# Designing a nanobody against pyocin activator protein PrtN

Target, PrtN from Gammaproteobacteria: MSAESSNAIDSEIPLGRLASIRARYGELLDLEQLADFYRYPSVHAVRKAHQRGTLPVKLHRFPRKTGFYAKAEDVAKSVDDMIDV

Starting nanobody, numbered sequentially: DVQLVESGGGVVQPGGSLRLSCVASGYTLIGSIMGWYRQAPGKEREKVAHIDPFDLTVYADSAKGRFTISRDESKNTVYLQMNSLRPEDTAAYYCRAFQFPRGTEYWGQGTLVTVSS

This is the structural model for those sequences.
Amino acid sequence: MSAESSNAIDSEIPLGRLASIRARYGELLDLEQLADFYRYPSVHAVRKAHQRGTLPVKLHRFPRKTGFYAKAEDVAKSVDDMIDV
Amino acid sequence: DVQLVESGGGVVQPGGSLRLSCVASGYTLIGSIMGWYRQAPGKEREKVAHIDPFDLTVYADSAKGRFTISRDESKNTVYLQMNSLRPEDTAAYYCRAFQFPRGTEYWGQGTLVTVSS
């Protein structure tokens, strides 16, 4: 929480973004949470995006969890990749 | 149809203030990464500020301490409050957005800011 960087537009943001995603959604996001974050109109739209290869993040199955999930770190990276690439 | 419409530009004296507005069509634009850029005559377009889905903001050095970017999702609008304006802030100001979910880039038409005595 010290001095801000003078010449870097994005230098202080990456850690805050992942922490914000984790605070809202946890370590893993289910399809409903992905729809909320990326502004898909429904879980069905998320599934269709996955089938079409246009979902910005990879889906996984995890032990002891039903269904598919994305990692919070991958969601944060997808936003970072949009910003000023 | 995707639209970003800027307003609020004008002519102002040095030290003055202006508030720019950018109205975004639909929640997939307003909820994503949005920013303000500017281009002075004969210069390259440069970033002024951006705001991310969690309202985390980043400013160019030239804007820090003088400009504030903010977002009101209920109005589908992003603002740039510009204070302590200087002649070198004279430029066309453009709203930029990356439409969720894929991050497709869009630009507004621009609004002109002239800072002159």
């Amino acid at each position: 929480m010290s001095a801000e960087s003078s010449n870097a537009i994005d230098s202080e943001i990456p850690l805050g973004r992942l922490a914000s995603i984790r605070a809202r959604y946890g370590e893993l996001l289910d399809l409903e949470q992905l729809a909320d974050f990326y502004r898909y109109p429904s879980v069905h739209a998320v599934r269709k995006a996955h089938q079409r290869g246009t979902l910005p993040v990879k889906l996984h199955r995890f032990p002891r969890k039903t269904g598919f999930y994305a990692k919070a770190e991958d969601v944060a990276k997808s936003v970072d990749d949009m910003i000023d690439v | 149809d995707v639209q970003l419409v800027e307003s609020g530009g004008g002519v102002v004296q040095p030290g003055g203030s202006l508030r720019l507005s950018c109205v975004a069509s639909g929640y997939t634009l307003i909820g994503s990464i949005m920013g303000w850029y500017r281009q002075a005559p004969g210069k390259e377009r440069e970033k002024v500020a951006h705001i991310d889905p969690f309202d985390l903001t980043v400013y160019a050095d030239s804007a820090k301490g003088r400009f504030t970017i903010s977002r009101d999702e209920s109005k589908n609008t992003v603002y740039l409050q510009m204070n302590s304006l200087r002649p070198e802030d004279t430029a066309a100001y453009y709203c930029r957005a990356f439409q969720f979910p894929r991050g497709t880039e869009y630009w507004g038409q621009g609004t002109l800011v002239t800072v002159s005595s």

All structures and binding effects here are predicted by computer, not measured in a laboratory.

## D52Y/Y59L/R102Y

The binder's CDR2 Asp52 forms a salt bridge with target Arg17, Tyr59 grazes target Ile9, and CDR3 Arg102 rests on target Thr54. With all three replaced, would you predict a stronger or weaker binder?

Weaker, and no reliable pose emerges. Losing the charge pair may contribute, but the substitutions cannot be separated.

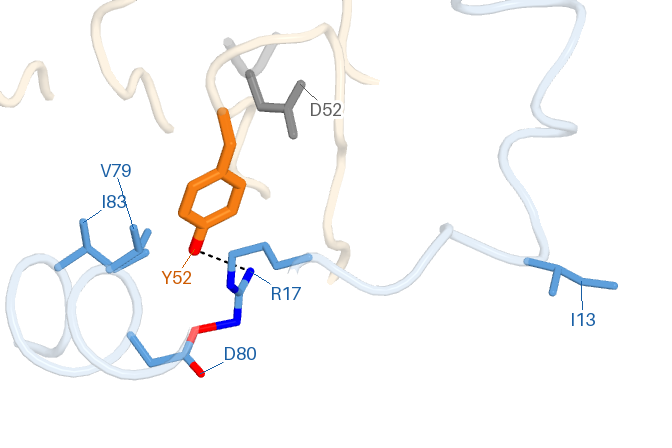
D52Y near target Arg17, Val79 and Ile83, with the old side chain gray, the new one orange and target residues blue. In every panel, a dashed line is a polar contact in that particular model; only those that persist from model to model count as bonds in the text.

## F54I

In CDR2, Phe54 lies against the target's helical Ser20, Ile21, Arg24 and Phe37. Is predicted binding worse with isoleucine than in the parent sequence, the best design so far?

Yes, it is worse, with no dependable pose. In this parent, the smaller side chain may cover the patch less well.

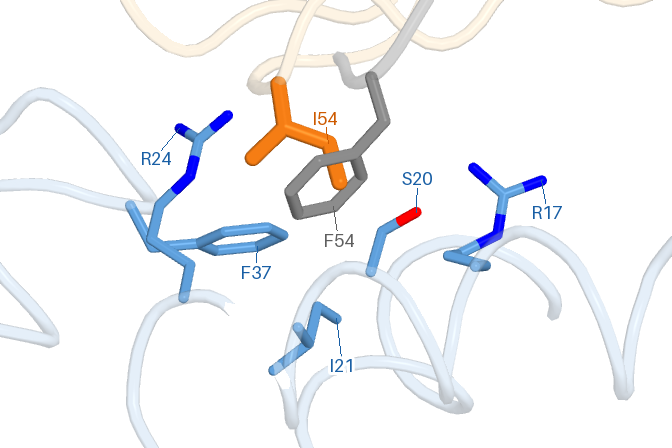
F54I beside target Ser20, Ile21, Arg24 and Phe37.

## D52A/T57S/R102M

Binder Asp52 pairs with target Arg17, CDR2 Thr57 brushes target Ile13, and Arg102 meets target Thr54. Where does this variant's predicted binding land relative to the parent sequence?

Below it, without a convincing pose. Alanine cannot form the salt bridge, though the other changes may matter too.

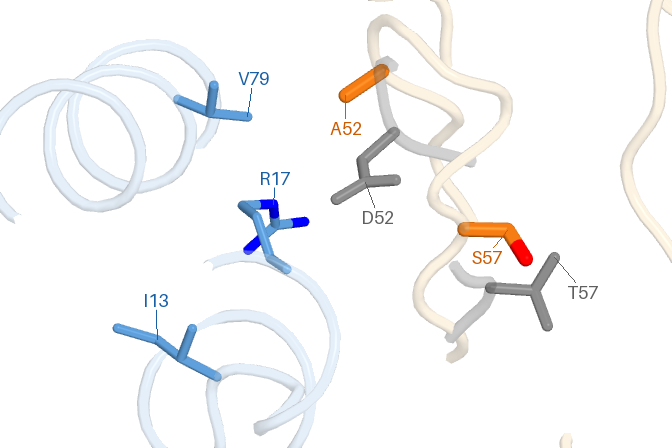
D52A and T57S near target Ile13, Arg17 and Val79.

## P101I

Pro101 in CDR3 sits against target Tyr38 and Tyr40. Would you expect isoleucine to strengthen or weaken binding?

The prediction is weaker, and the pose is uncertain. A side chain that branches close to the backbone may suit this loop poorly.

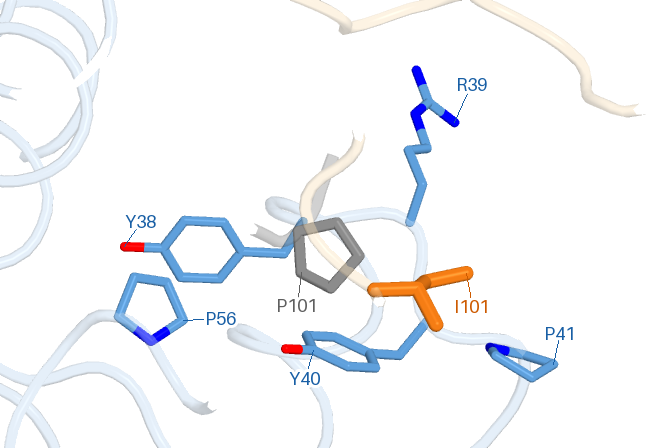
P101I beside target Tyr38, Arg39 and Tyr40.

## G31H/R96I/F98Q

CDR1 Gly31 skims target Arg39. In CDR3, Arg96 has no consistent partner and Phe98 just reaches target Met82. Is the variant predicted to bind worse than its parent?

Yes, and it has no reliable pose. Such faint original contacts do little to explain the drop.

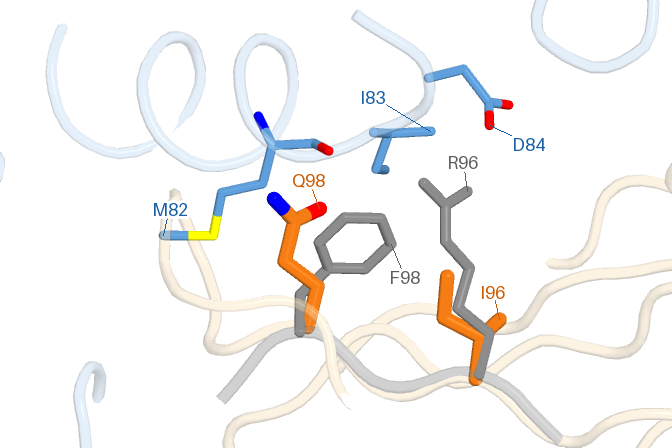
F98Q and R96I, overlaid on the parent's pose, near target Met82, Ile83 and Asp84.

## P53M

CDR2 Pro53 leans on target Phe37. Where does methionine put predicted binding relative to the parent sequence?

Above it, so P53M is carried forward. Met53 touches both Phe37 and Val79 of the target, suggesting that a long, flexible, nonpolar side chain fills this hydrophobic patch better. The pose also shifts: a backbone hydrogen bond from binder Ile30 replaces Tyr27's contacts with target Arg39, and binder Phe98 reaches target Ile83.

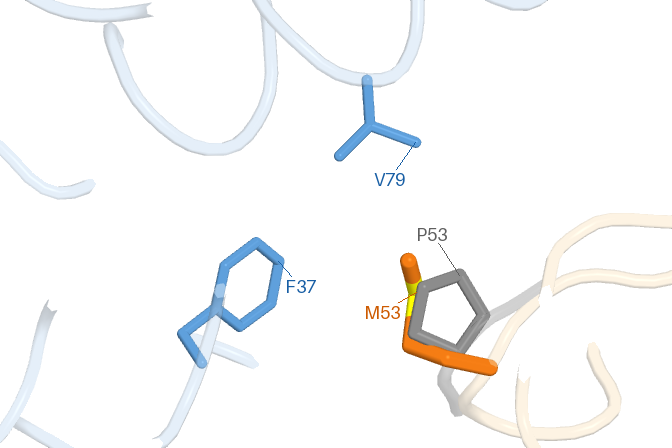
P53M with target Phe37 and Val79.

## I30D/D52R/F54S

The backbone of CDR1 Ile30 bonds to target Arg39, Asp52 pairs with target Arg17, and Phe54 covers target Arg17, Ser20, Ile21 and Phe37. Would you predict a stronger or weaker binder after this step?

Much weaker, with no trustworthy pose. Arg52 would face a like charge and Ser54 offers little nonpolar surface, but neither effect is isolated.

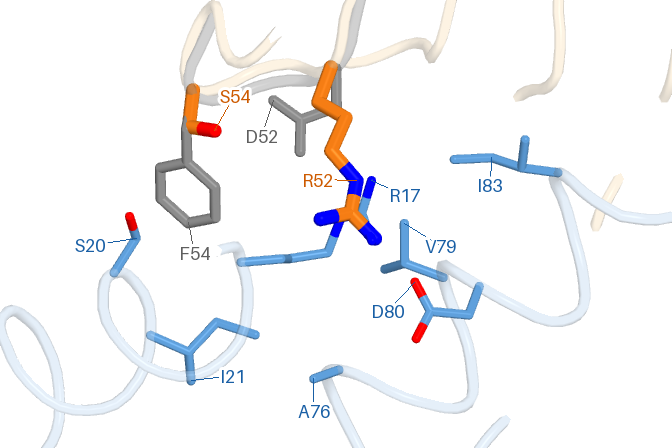
F54S and D52R, overlaid on the parent's pose, near target Arg17, Ser20 and Ile21.

## F54I/P101A

Binder Phe54 contacts target Arg17, Ser20, Ile21 and Phe37, while Pro101 contacts target Tyr38 and Tyr40. Is predicted binding worse with both side chains made smaller?

No, it is better, and both substitutions stay. Ile54 meets target Arg24 and Phe37, and Ala101 keeps Tyr40. Binder Ile33 gains target Met82, Arg96 hydrogen-bonds to the Met82 backbone, and Lys47 reaches target Asp84. The binder loses Ile30's hydrogen bond, Leu56's contact with target Leu15 and Phe98's with target Ile83.

F54I alone scored worse earlier, so its effect may depend on Met53 or Ala101, or Ala101 may supply the gain.

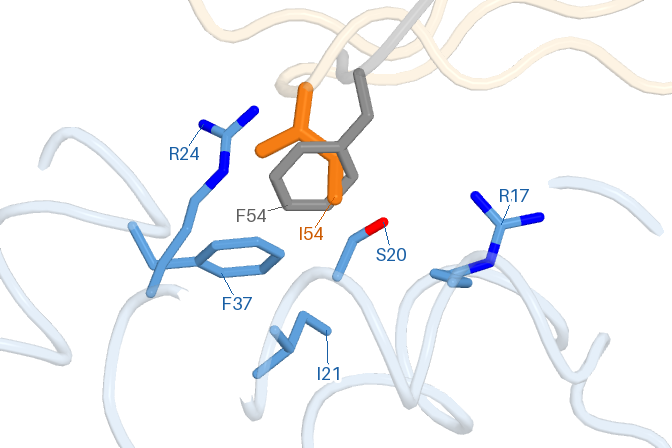
F54I with target Arg17, Arg24 and Phe37.

## D52K

Binder Asp52 still holds its salt bridge to target Arg17. Where does the lysine variant land in predicted binding?

Far below the parent, with no credible pose. This lone substitution turns attraction into likely repulsion, supporting the idea that position 52 needs its negative charge.

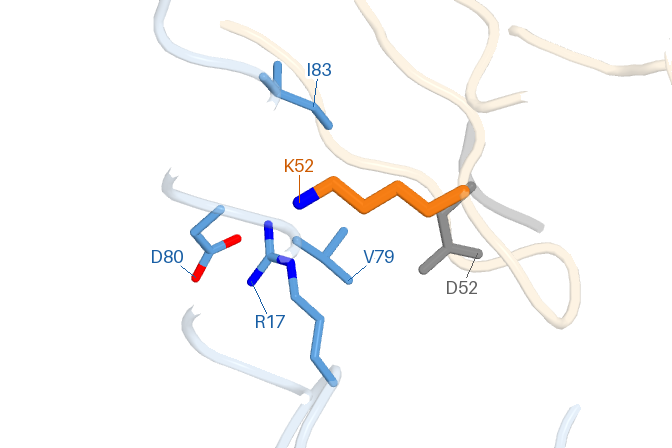
D52K near target Arg17, Asp80 and Ile83.

## V58L

CDR2 Val58 only grazes target Arg17. Would you expect leucine to make a stronger or weaker binder?

Neither: the prediction is comparable, and valine stays. Leu58 also just brushes Arg17, so the extra carbon seems to find nothing to fill.

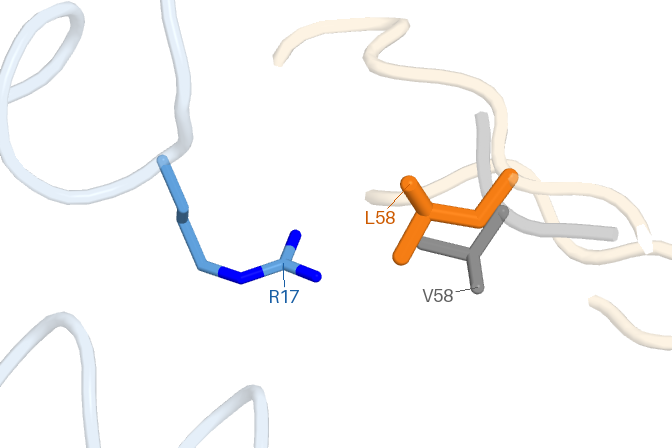
V58L beside target Arg17.

## A101L

Binder Ala101 touches Tyr40 in a target loop. Is predicted binding worse with leucine?

No, it is about the same, and alanine stays. Leu101 adds target Pro41, but binder Lys47 loses target Asp84 and Met53 loses target Val79, which may cancel the gain.

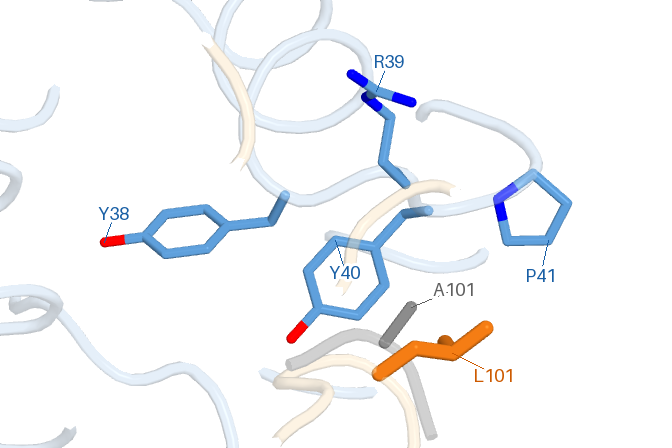
A101L with target Tyr40 and Pro41.

## H50Y

His50 in CDR2 rests on target Ile83. Where does tyrosine leave predicted binding?

On par with the parent, which keeps histidine. Tyr50 meets the same Ile83, while binder Ile33 loses target Val79. Either ring appears adequate here.

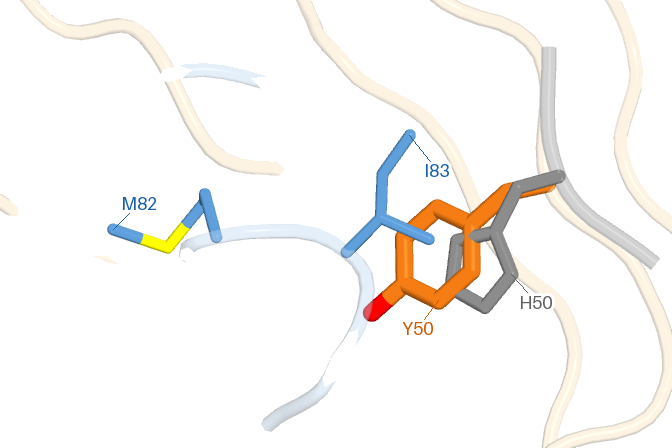
H50Y near target Met82 and Ile83.

## F98S

Binder Phe98 lies against target Met82. With serine there, would you predict stronger or weaker binding?

Much weaker. Ser98 still touches Met82, so the contact pattern alone does not explain the loss. The ring probably buries more of the methionine or helps shape CDR3.

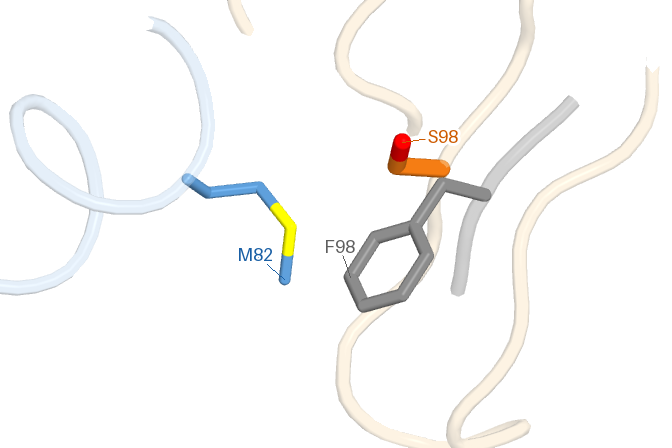
F98S beside target Met82.

## V58T

Binder Val58 makes only glancing contact with target Arg17. Is predicted binding worse with threonine?

No, it is better, and Thr58 joins the parent sequence. It lightly touches target Arg17 and Ile83, too little to account for the gain. A hydroxyl may suit this partly exposed edge.

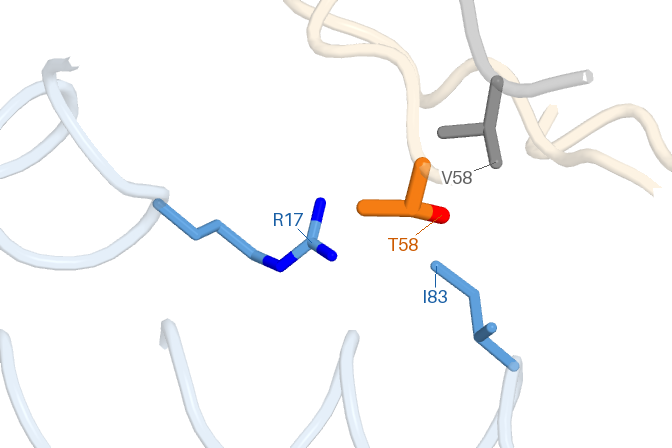
V58T with target Arg17 and Ile83.

## R96I

Binder Arg96 hydrogen-bonds to the backbone of target Met82. Where does the isoleucine variant's predicted binding land?

Below the parent's. Ile96 finds no lasting contact, and binder Ile33 loses target Val79. Isoleucine's side chain cannot donate a hydrogen bond, which likely costs an anchor near the end of this target helix.

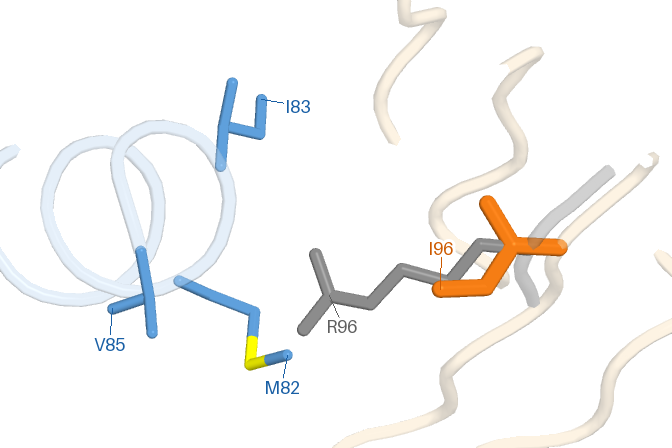
R96I near target Met82, Ile83 and Val85.

## G31S/I33Q/M53R

Binder Gly31 brushes target Arg39, CDR1 Ile33 covers target Val79, Met82 and Ile83, and Met53 meets target Phe37 and Val79. Would you predict a stronger or weaker binder from this step?

Much weaker, with no reliable pose. Putting polar and charged groups against a hydrophobic patch is a plausible cause, though no single substitution can be blamed.

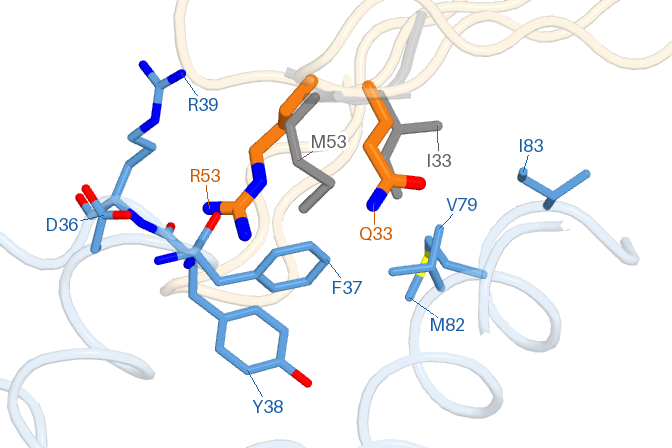
I33Q and M53R, overlaid on the parent's pose, near target Phe37, Val79, Met82 and Ile83.

## R96K/F98D

Both binder residues engage target Met82, Arg96 through a hydrogen bond and Phe98 through packing. Is the variant predicted to bind worse?

Yes, far worse, and its pose is uncertain. Removing Phe98's ring could suffice, as F98S suggests, so lysine's own effect remains unknown.

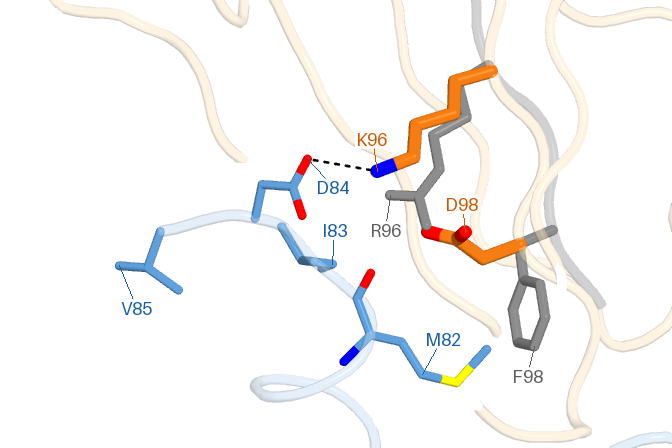
R96K and F98D near target Met82, Ile83 and Asp84.

## L29V/G31N/I33L

In CDR1, Leu29 has no regular target contact, Gly31 skims target Arg39, and Ile33 covers target Val79, Met82 and Ile83. Where does this variant land in predicted binding?

Far above the parent, so all three are carried forward. Val29 still has no steady partner, Asn31 lies against Arg39, and Leu33 keeps all three hydrophobic contacts. Binder Ile30 regains its backbone hydrogen bond to Arg39, Met53 also reaches Arg39, and Ile54 adds target Ser20. A closer fit around Arg39 may explain the gain, but the credit cannot be divided.

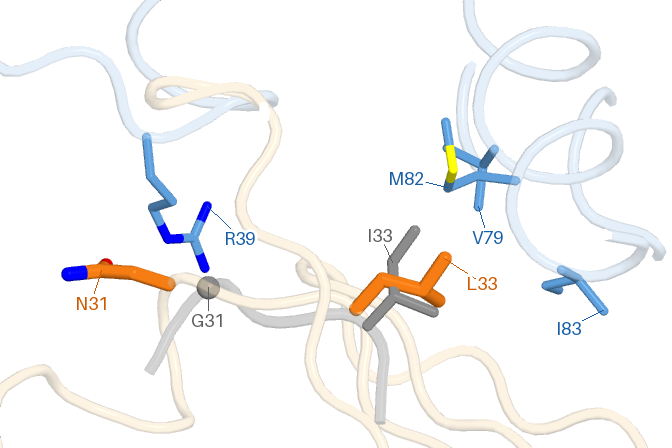
I33L and G31N with target Arg39, Val79, Met82 and Ile83.

## L33W/F98K

Binder Leu33 sits on target Val79, Met82 and Ile83, and Phe98 on Met82. Would you expect these substitutions to strengthen or weaken binding?

The prediction is much weaker, with no dependable pose. Tryptophan may crowd the patch, while lysine removes the aromatic ring at 98. Either could be responsible.

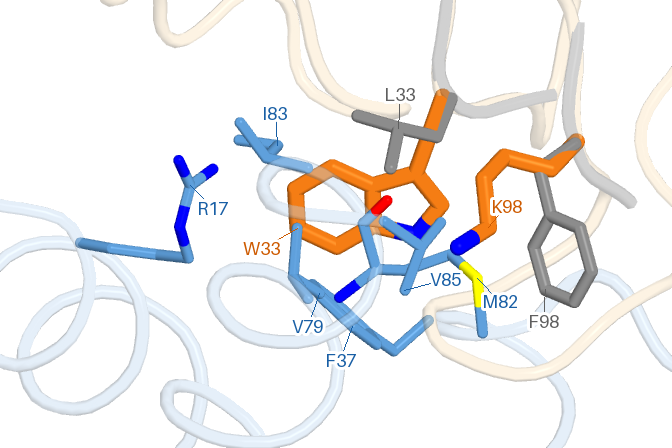
L33W and F98K, overlaid on the parent's pose, near target Val79, Met82 and Ile83.

## What PrtN wants from a binder

The best design carries L29V/G31N/I33L/P53M/F54I/V58T/P101A. It has a confidently modelled interface and is predicted to bind far better than the start.

Final sequence: DVQLVESGGGVVQPGGSLRLSCVASGYTVINSLMGWYRQAPGKEREKVAHIDMIDLTTYADSAKGRFTISRDESKNTVYLQMNSLRPEDTAAYYCRAFQFARGTEYWGQGTLVTVSS

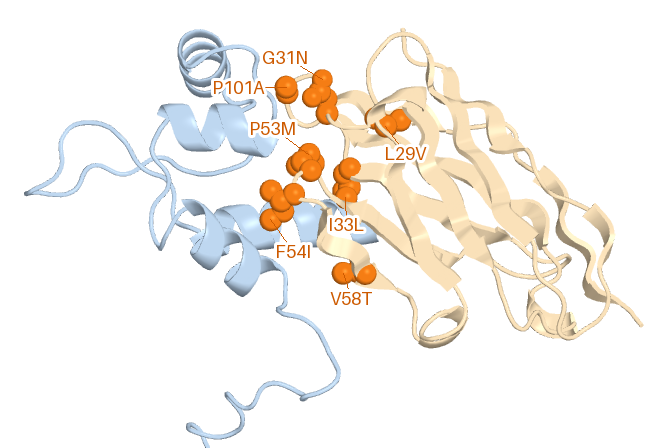
The final complex, with the target pale blue, the binder pale orange and side chains that differ from the start as orange spheres.

The predictions favor nonpolar cover for the target's helical Phe37, Tyr38, Val79, Met82 and Ile83. The binder supplies it with aliphatic Leu33 and Ile54, flexible Met53, and aromatic Phe98 and Phe100, although position 100 was never varied. Histidine or tyrosine serves at 50, and alanine or leucine at 101.

Polar contacts surround this patch. The predictions favor acidic Asp52 opposite target Arg17, Arg96 donating a hydrogen bond to the target's Met82 backbone, and small, polar Thr58 at the edge. In the final model, binder Asn31 and the backbones of Ile30 and Met53 engage target Arg39. In the binder's framework, Tyr37 bonds to the backbone of target Ile83 and Lys47 pairs with target Asp84.

On the evidence of single substitutions, the predictions argue against a positive charge at 52, trading Phe98's ring for a small polar group, and removing the hydrogen-bond donor at 96. Combined substitutions suggest, less firmly, avoiding polar or very bulky residues at 33, a charge at 53 and a small polar residue at 54.